# Side-chain changes in a nanobody directed at an HxlR-type protein

The starting design was a 117-residue nanobody (VHH), modelled against an HTH hxlR-type domain-containing protein from Bacteroidales. It lay across a helical surface of the target and the neighbouring strands and loop.

Target sequence: MDDTHYREAICPACGIIDRFGDKWSLRILFLLHQKGTLRFNELLRNTPNVSQKMLATALKKLEADKLVNRKLYPEIPPKVEYSLTSLGKSLMSPLDGIIQWALEHSDEILEHRQKTEKQKRV

Starting design: QLQLVESGGGLVQAGGSLRLSCTASGSTNYMGWFRQGPGKEREFVASIDTVFDETYYVDSVKGRFTISRDNAKNTLYLQMNSLKSEDTAVYYCAAVPAGGDDYFTHWGKGTRVTVSS

The two are predicted to dock like this:
């Protein structure tokens, strides 16, 4: 059993962060934080390059982790709305902090990444 | 330009079964079936959310009709069992386009179902 597997087996926070920390999940969280309540096609229109399947998968994960509410109204066709839960709203302050850190250090990080990628040329 | 083409209509005895098909030429959020009986207004029959596969039925067909989809063929089905004379109608396929304005805005030409006693 390698060291990486051991740490991941005893780090429950990593399992939680892995589920919302992808590109599409983060965009959904910020869109809902900014705009409040949105329908599926509104999310689709406001998330460039996402497919219906990718958006649905991300929404299912976020709902399963109690970060997003899905509310169905029995109309024809059904009206389905998405919004942040109280738990989802509570996540946005830490996420804003991470975003601000990334923006502050992006030039330094990107420059070093470019150097490293040049040194790997084969 | 989303296009919908129905097939599978016909004449069937009361108590019998038919399966309708509808092939869509593009991406949809919802697909559904409506029907219009002689001298009646068009009414909702069933729909399916093409993203989450959630289904919805009018009460008069629950337990008798089953809506389903084949994603590979982009095809919607309506399995109609225990047919009654009241089910006689022209059946229309309808769709809510992906990225659209959340209404059934696209319709097929219809396929006729006649249930004889």

Residues are numbered sequentially along each chain, without an antibody numbering scheme. On the helical side, binder Val51 and Phe52 rested against target Phe40 and Ala56, while binder Asn29, Gly99, Gly100 and Asp102 formed a polar network with target Arg39, Asn41 and Arg45. Binder Tyr30, Phe44, Tyr56, Val96 and Phe104 gathered around the target's Ile76–Pro78 loop, and binder Glu54 paired with target Arg70.

Each candidate was built from, and compared with, the best design so far, termed the reference. All structures and effects described here were computational predictions, and none was tested experimentally.

## 1. Gly100Ser

In silico, Gly100Ser lowered affinity for the target. The glycine backbone had hydrogen-bonded to target Arg45, whereas the serine variant could not be placed reliably. Glycine may have allowed a backbone shape that mattered in this version of the binder. The starting design remained the reference.

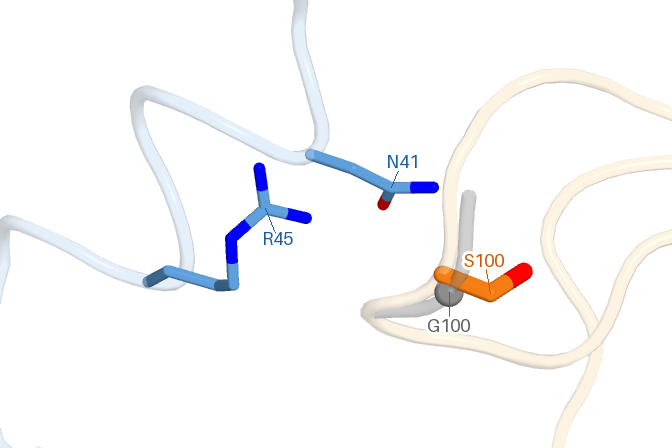
Gly100Ser, with the old residue in gray, the new side chain in orange and target Asn41 and Arg45 in blue. These views use one predicted model apiece and draw its polar contacts as dashes; some don't hold up in repeat predictions, and the text doesn't count them.

## 2. Tyr56Val+Gly99Asp

What Tyr56Val+Gly99Asp produced was much weaker predicted binding. Tyr56 had lain against target Leu72 and Pro78, and the Gly99 backbone had bonded to target Asn41 and Arg45. No dependable binding arrangement emerged, and the pair was discarded. Lost aromatic surface, a distorted loop or both could have been responsible.

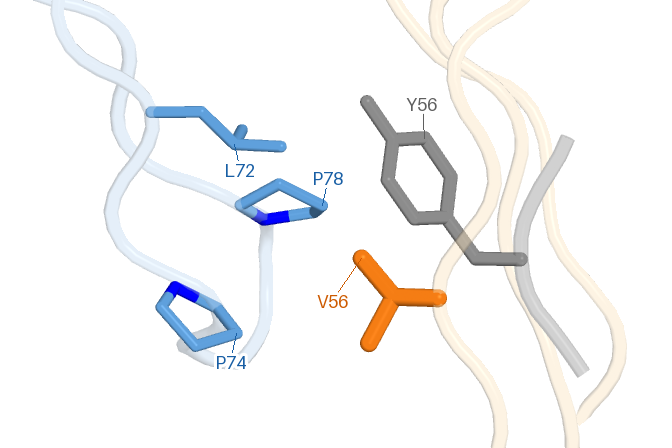
Tyr56Val beside target Leu72, Pro74 and Pro78.

## 3. Asn29Asp

The affinity prediction for Asn29Asp was a steep decline from the reference. Asn29 had hydrogen-bonded to target Asn41, but the variant's position on the target was uncertain. Aspartate is similar in size, so its negative charge or its inability to donate a side-chain hydrogen bond was a plausible cause. The change was dropped.

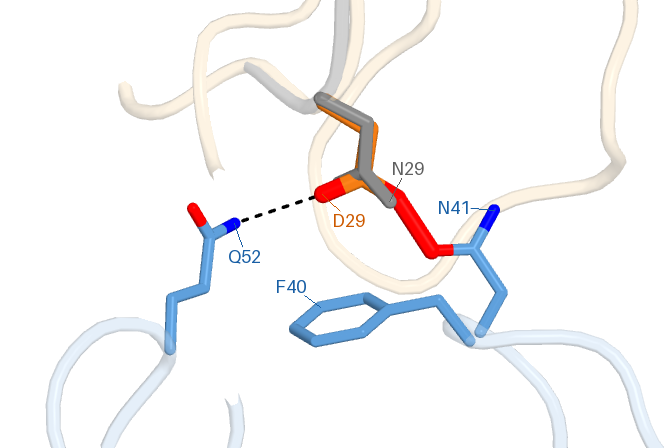
Asn29Asp with target Phe40, Asn41 and Gln52.

## 4. Phe104Leu

In essence, Phe104Leu sharply reduced modelled binding. The ring had covered target Ile76 and Pro77, and with leucine no convincing complex was obtained. Hydrophobicity alone apparently could not replace a broad, flat ring, and Phe104 stayed.

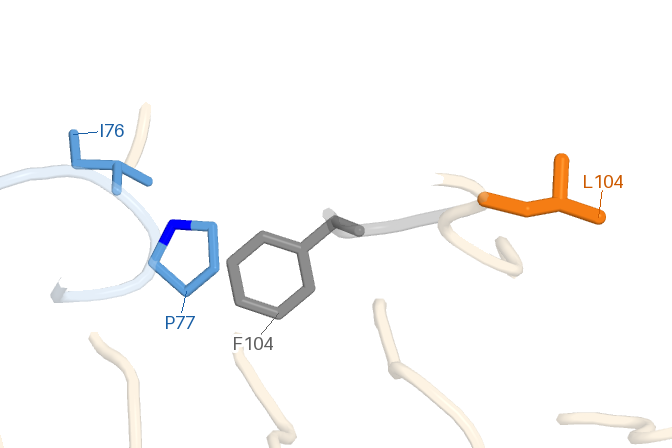
Phe104Leu, superimposed on the earlier design's pose, near target Ile76 and Pro77.

## 5. Asp49Leu

The binder was changed by Asp49Leu, with essentially no net effect on predicted binding. Aspartate had only grazed target Arg70, and leucine was similarly peripheral to target Arg70 and Val80. Elsewhere, target Asn41 lost its hydrogen bond to binder Asn29 and gained one to the Gly100 backbone. The reference was retained.

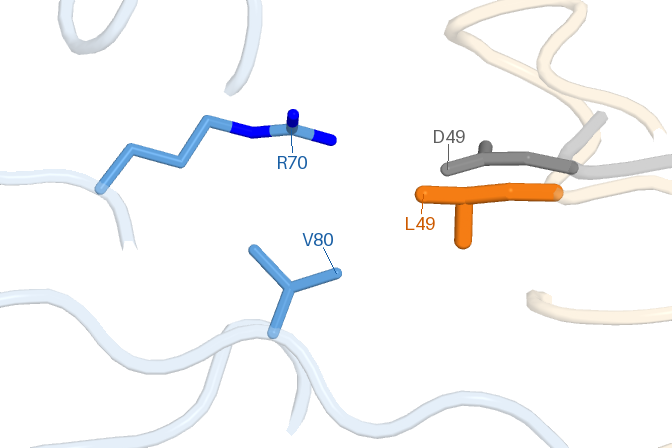
Asp49Leu alongside target Arg70 and Val80.

## 6. Asn29Leu

As a result of Asn29Leu, computed affinity increased greatly. The hydrogen bond to target Asn41 gave way to packing against target Phe40 and Asn41. Hydrogen bonds appeared from binder Thr50 to target Gln52 and from the Gly100 backbone to Asn41, while binder Phe52 lost contact with Phe40 and binder Asp102 lost its bond to Asn41. Covering the target's aromatic ring from position 29 was probably worth more than the original polar contact. This candidate became the reference.

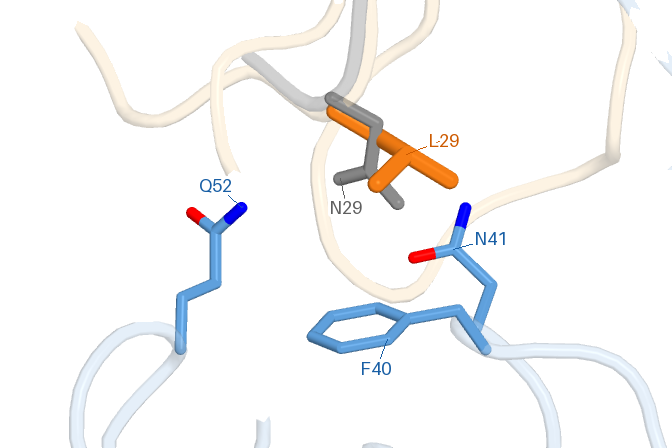
Asn29Leu among target Phe40, Asn41 and Gln52.

## 7. Leu29Gln

In silico, Leu29Gln raised affinity further. Glutamine stayed against target Phe40, though no longer against Asn41, and binder Phe52 returned to Phe40. Hydrogen bonds from binder Tyr30 to the target Pro78 backbone and from binder Thr50 to target Gln52 were lost, as was the contact of binder Val51 with target Ala56. The longer, more flexible side chain may have shared Phe40 with Phe52 more easily, although the contacts did not fully explain the gain. Gln29 was carried forward.

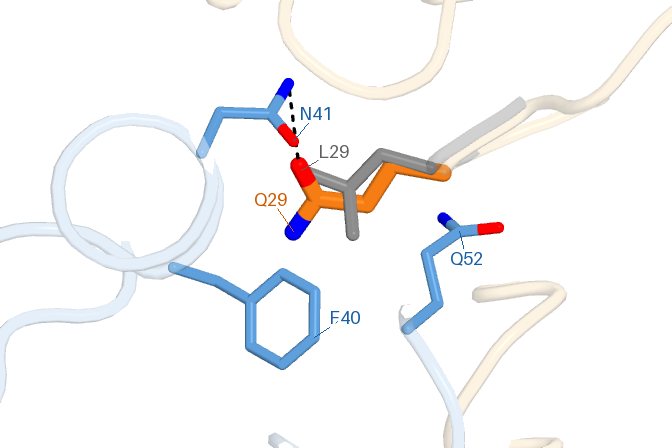
Leu29Gln with target Phe40, Asn41 and Gln52.

## 8. Asp102Leu

Asp102Leu produced far weaker binding in the model. Aspartate had nestled against target Arg39 and formed a salt bridge with it, while the leucine variant had no well-defined placement. Removing the arginine's charge partner was the likely cost, and Asp102 was kept.

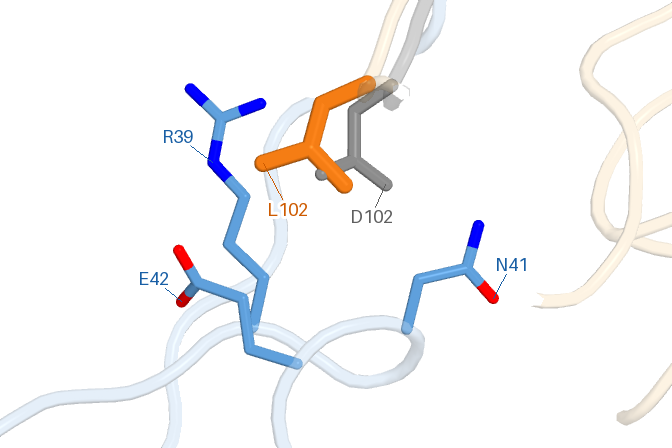
Asp102Leu near target Arg39, Asn41 and Glu42.

## 9. Gly100Ser in the Gln29 background

The affinity prediction for Gly100Ser this time showed no real departure from the reference. Serine preserved the backbone hydrogen bond to target Arg45 but lost that to Asn41, and binder Ala98 left target Gln52. In exchange, binder Asp101 formed a salt bridge with Arg45, Gln29 met Asn41, and Tyr30 again bonded to the target Pro78 backbone. These gains may have offset the losses, and the contrast with candidate 1 suggested that tolerance of serine depended on its surroundings. The change was not adopted.

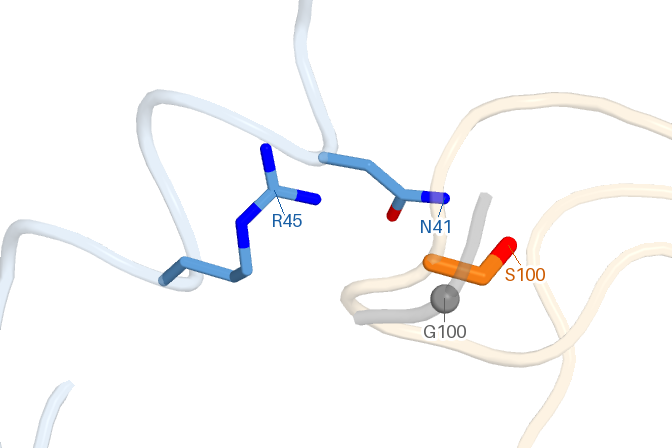
Gly100Ser beside target Asn41 and Arg45.

## 10. Phe52Glu

What Phe52Glu did was reduce predicted binding. Phenylalanine had spanned target Phe40, Ala56 and Lys60, whereas glutamate reached only Lys60, forming a salt bridge. Neither that bridge nor a new contact between binder Gln29 and target Asn41 seemed to repay the lost nonpolar coverage. The reference stood.

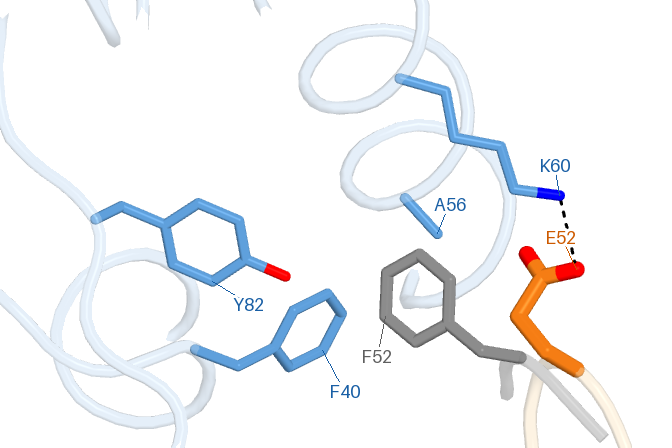
Phe52Glu with target Phe40, Ala56, Lys60 and Tyr82.

## 11. Val96Thr

The binder was changed by Val96Thr, and an impairment of modelled binding followed. Valine had pressed against target Pro77, which threonine scarcely reached. The two have similar shapes, so a hydroxyl in place of a methyl group probably suited the nonpolar proline ring less well. Val96 was retained.

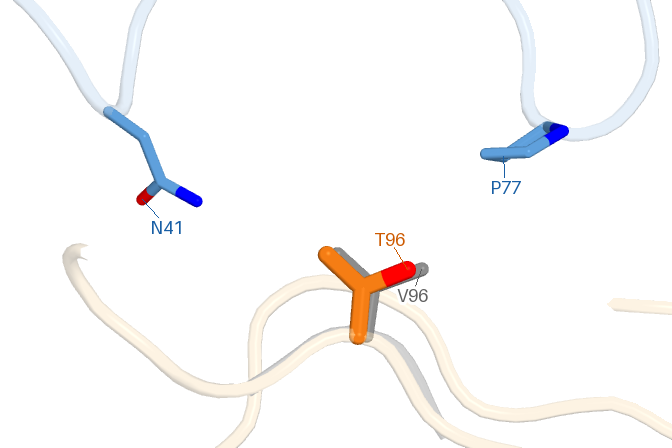
Val96Thr near target Asn41 and Pro77.

## 12. Phe104Ile

As a result of Phe104Ile, expected affinity decreased greatly. Isoleucine maintained contact with target Pro77 but gave up Ile76. Together with candidate 4, this suggested that the aromatic ring bridged the target loop in a way that smaller aliphatic groups could not. The change was rejected.

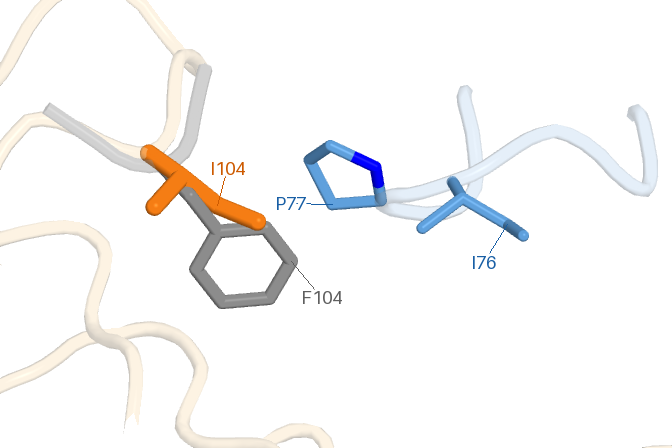
Phe104Ile beside target Ile76 and Pro77.

## 13. Glu54Trp

In silico, Glu54Trp lowered affinity substantially. Tryptophan lay against target Arg70 but could not reproduce glutamate's salt bridge, and binder Tyr56 lost contact with target Leu72. Binder Gln29 gained packing with target Asn41, and Tyr30 a hydrogen bond to the target Pro78 backbone, without rescuing the candidate. Arg70 appeared to favor an opposite charge over bulk, and Glu54 stayed.

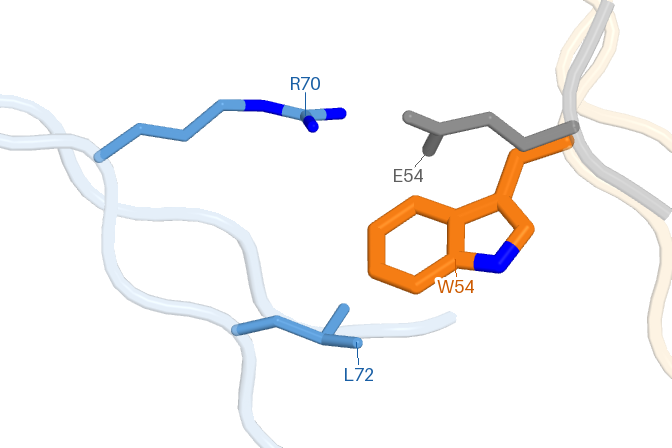
Glu54Trp with target Arg70 and Leu72.

## 14. Asp101Thr

What Asp101Thr produced was virtually unaltered predicted binding. Aspartate had made only glancing contact with target Asn41 and Arg45. The threonine backbone hydrogen-bonded to Asn41, against which binder Gln29 also settled, but these additions brought no evident benefit. The reference was unchanged.

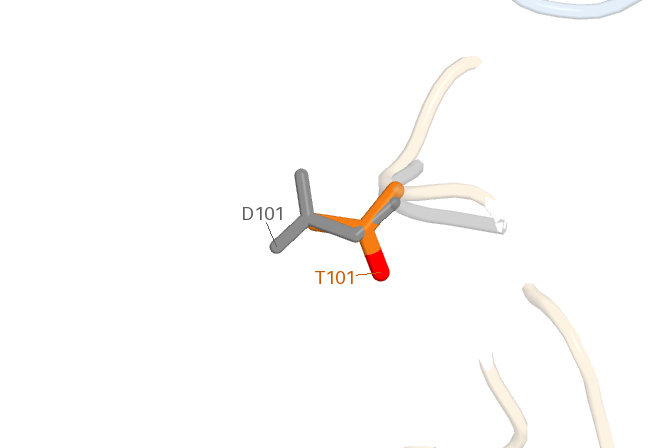
Asp101Thr, with no target residue near enough to be shown.

## 15. Tyr103Lys+Thr105Asp

The affinity prediction for Tyr103Lys+Thr105Asp was an improvement over the reference. Position 103 only brushed target Pro77 before and after, and neither residue at position 105 made lasting contact with the target. Direct contacts therefore did not explain the gain. An effect on loop shape or electrostatics was possible, but neither change could be credited alone. Both entered the reference.

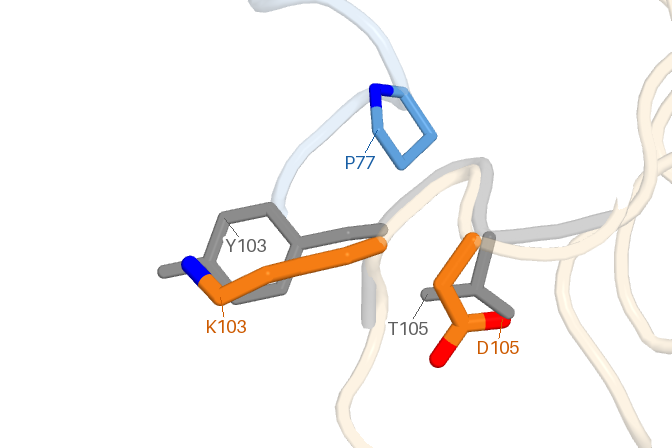
Tyr103Lys+Thr105Asp with target Pro77.

## 16. Val51Tyr+Lys103Val

In essence, Val51Tyr+Lys103Val reduced computed binding. Val51 had sat against target Phe40 and Gln52. Tyrosine kept Gln52, added target Lys53 and Ala56, and made a backbone hydrogen bond to target Lys60, but relinquished Phe40. Position 103 remained marginal to target Pro77. The cost may have come from uncovering Phe40, removing the binder's lysine or both, and neither change was kept.

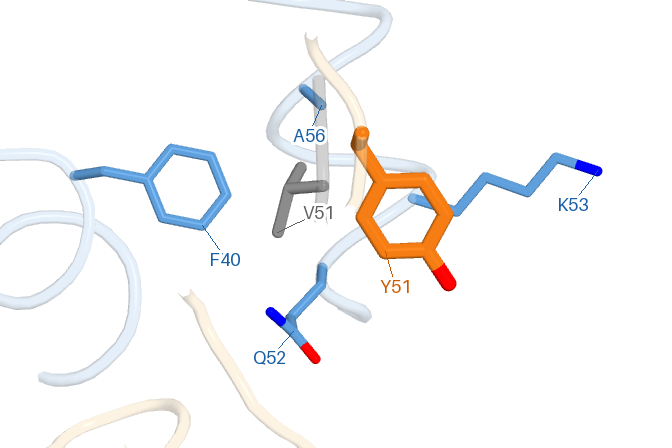
Val51Tyr among target Phe40, Gln52, Lys53 and Ala56.

## Final design and target preferences

The best design was candidate 15, which carried Asn29Gln+Tyr103Lys+Thr105Asp. It was predicted to bind far better than the starting design, and its interface was modelled with confidence.

Final design: QLQLVESGGGLVQAGGSLRLSCTASGSTQYMGWFRQGPGKEREFVASIDTVFDETYYVDSVKGRFTISRDNAKNTLYLQMNSLKSEDTAVYYCAAVPAGGDDKFDHWGKGTRVTVSS

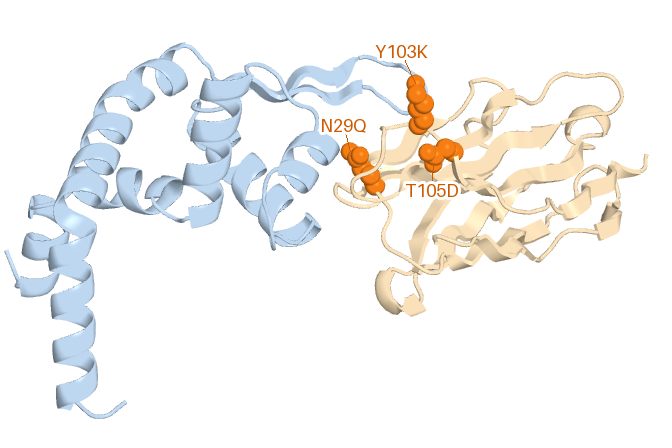
The final complex, with the target in pale blue, the binder in pale orange and side chains differing from the start as orange spheres.

The predictions favored nonpolar coverage of two target regions. At the Ile76–Pro78 loop, they preferred aromatic Phe104 and nonpolar Val96 in the binder, accompanied in the final model by Tyr30, Phe34, Phe44 and Tyr56. Around target Phe40, they preferred Phe52, next to Val51, and an uncharged residue at binder position 29 able to reach the ring, with glutamine ahead of leucine.

They also favored acidic partners for the target's arginines, with binder Glu54 facing Arg70 and Asp102 facing Arg39. The binder's Gly99–Gly100 backbone supplied hydrogen bonds to target Asn41 and Arg45, and serine at position 100 was at best neutral. Peripheral binder positions were more permissive: 49 and 101 tolerated the changes tried, and Lys103 with Asp105 helped as a pair.

The predictions disfavored replacing the binder's salt-bridging acids with hydrophobic residues, placing negative charge at position 29 or 52, making position 96 polar, and exchanging the ring at position 104 for a smaller aliphatic side chain.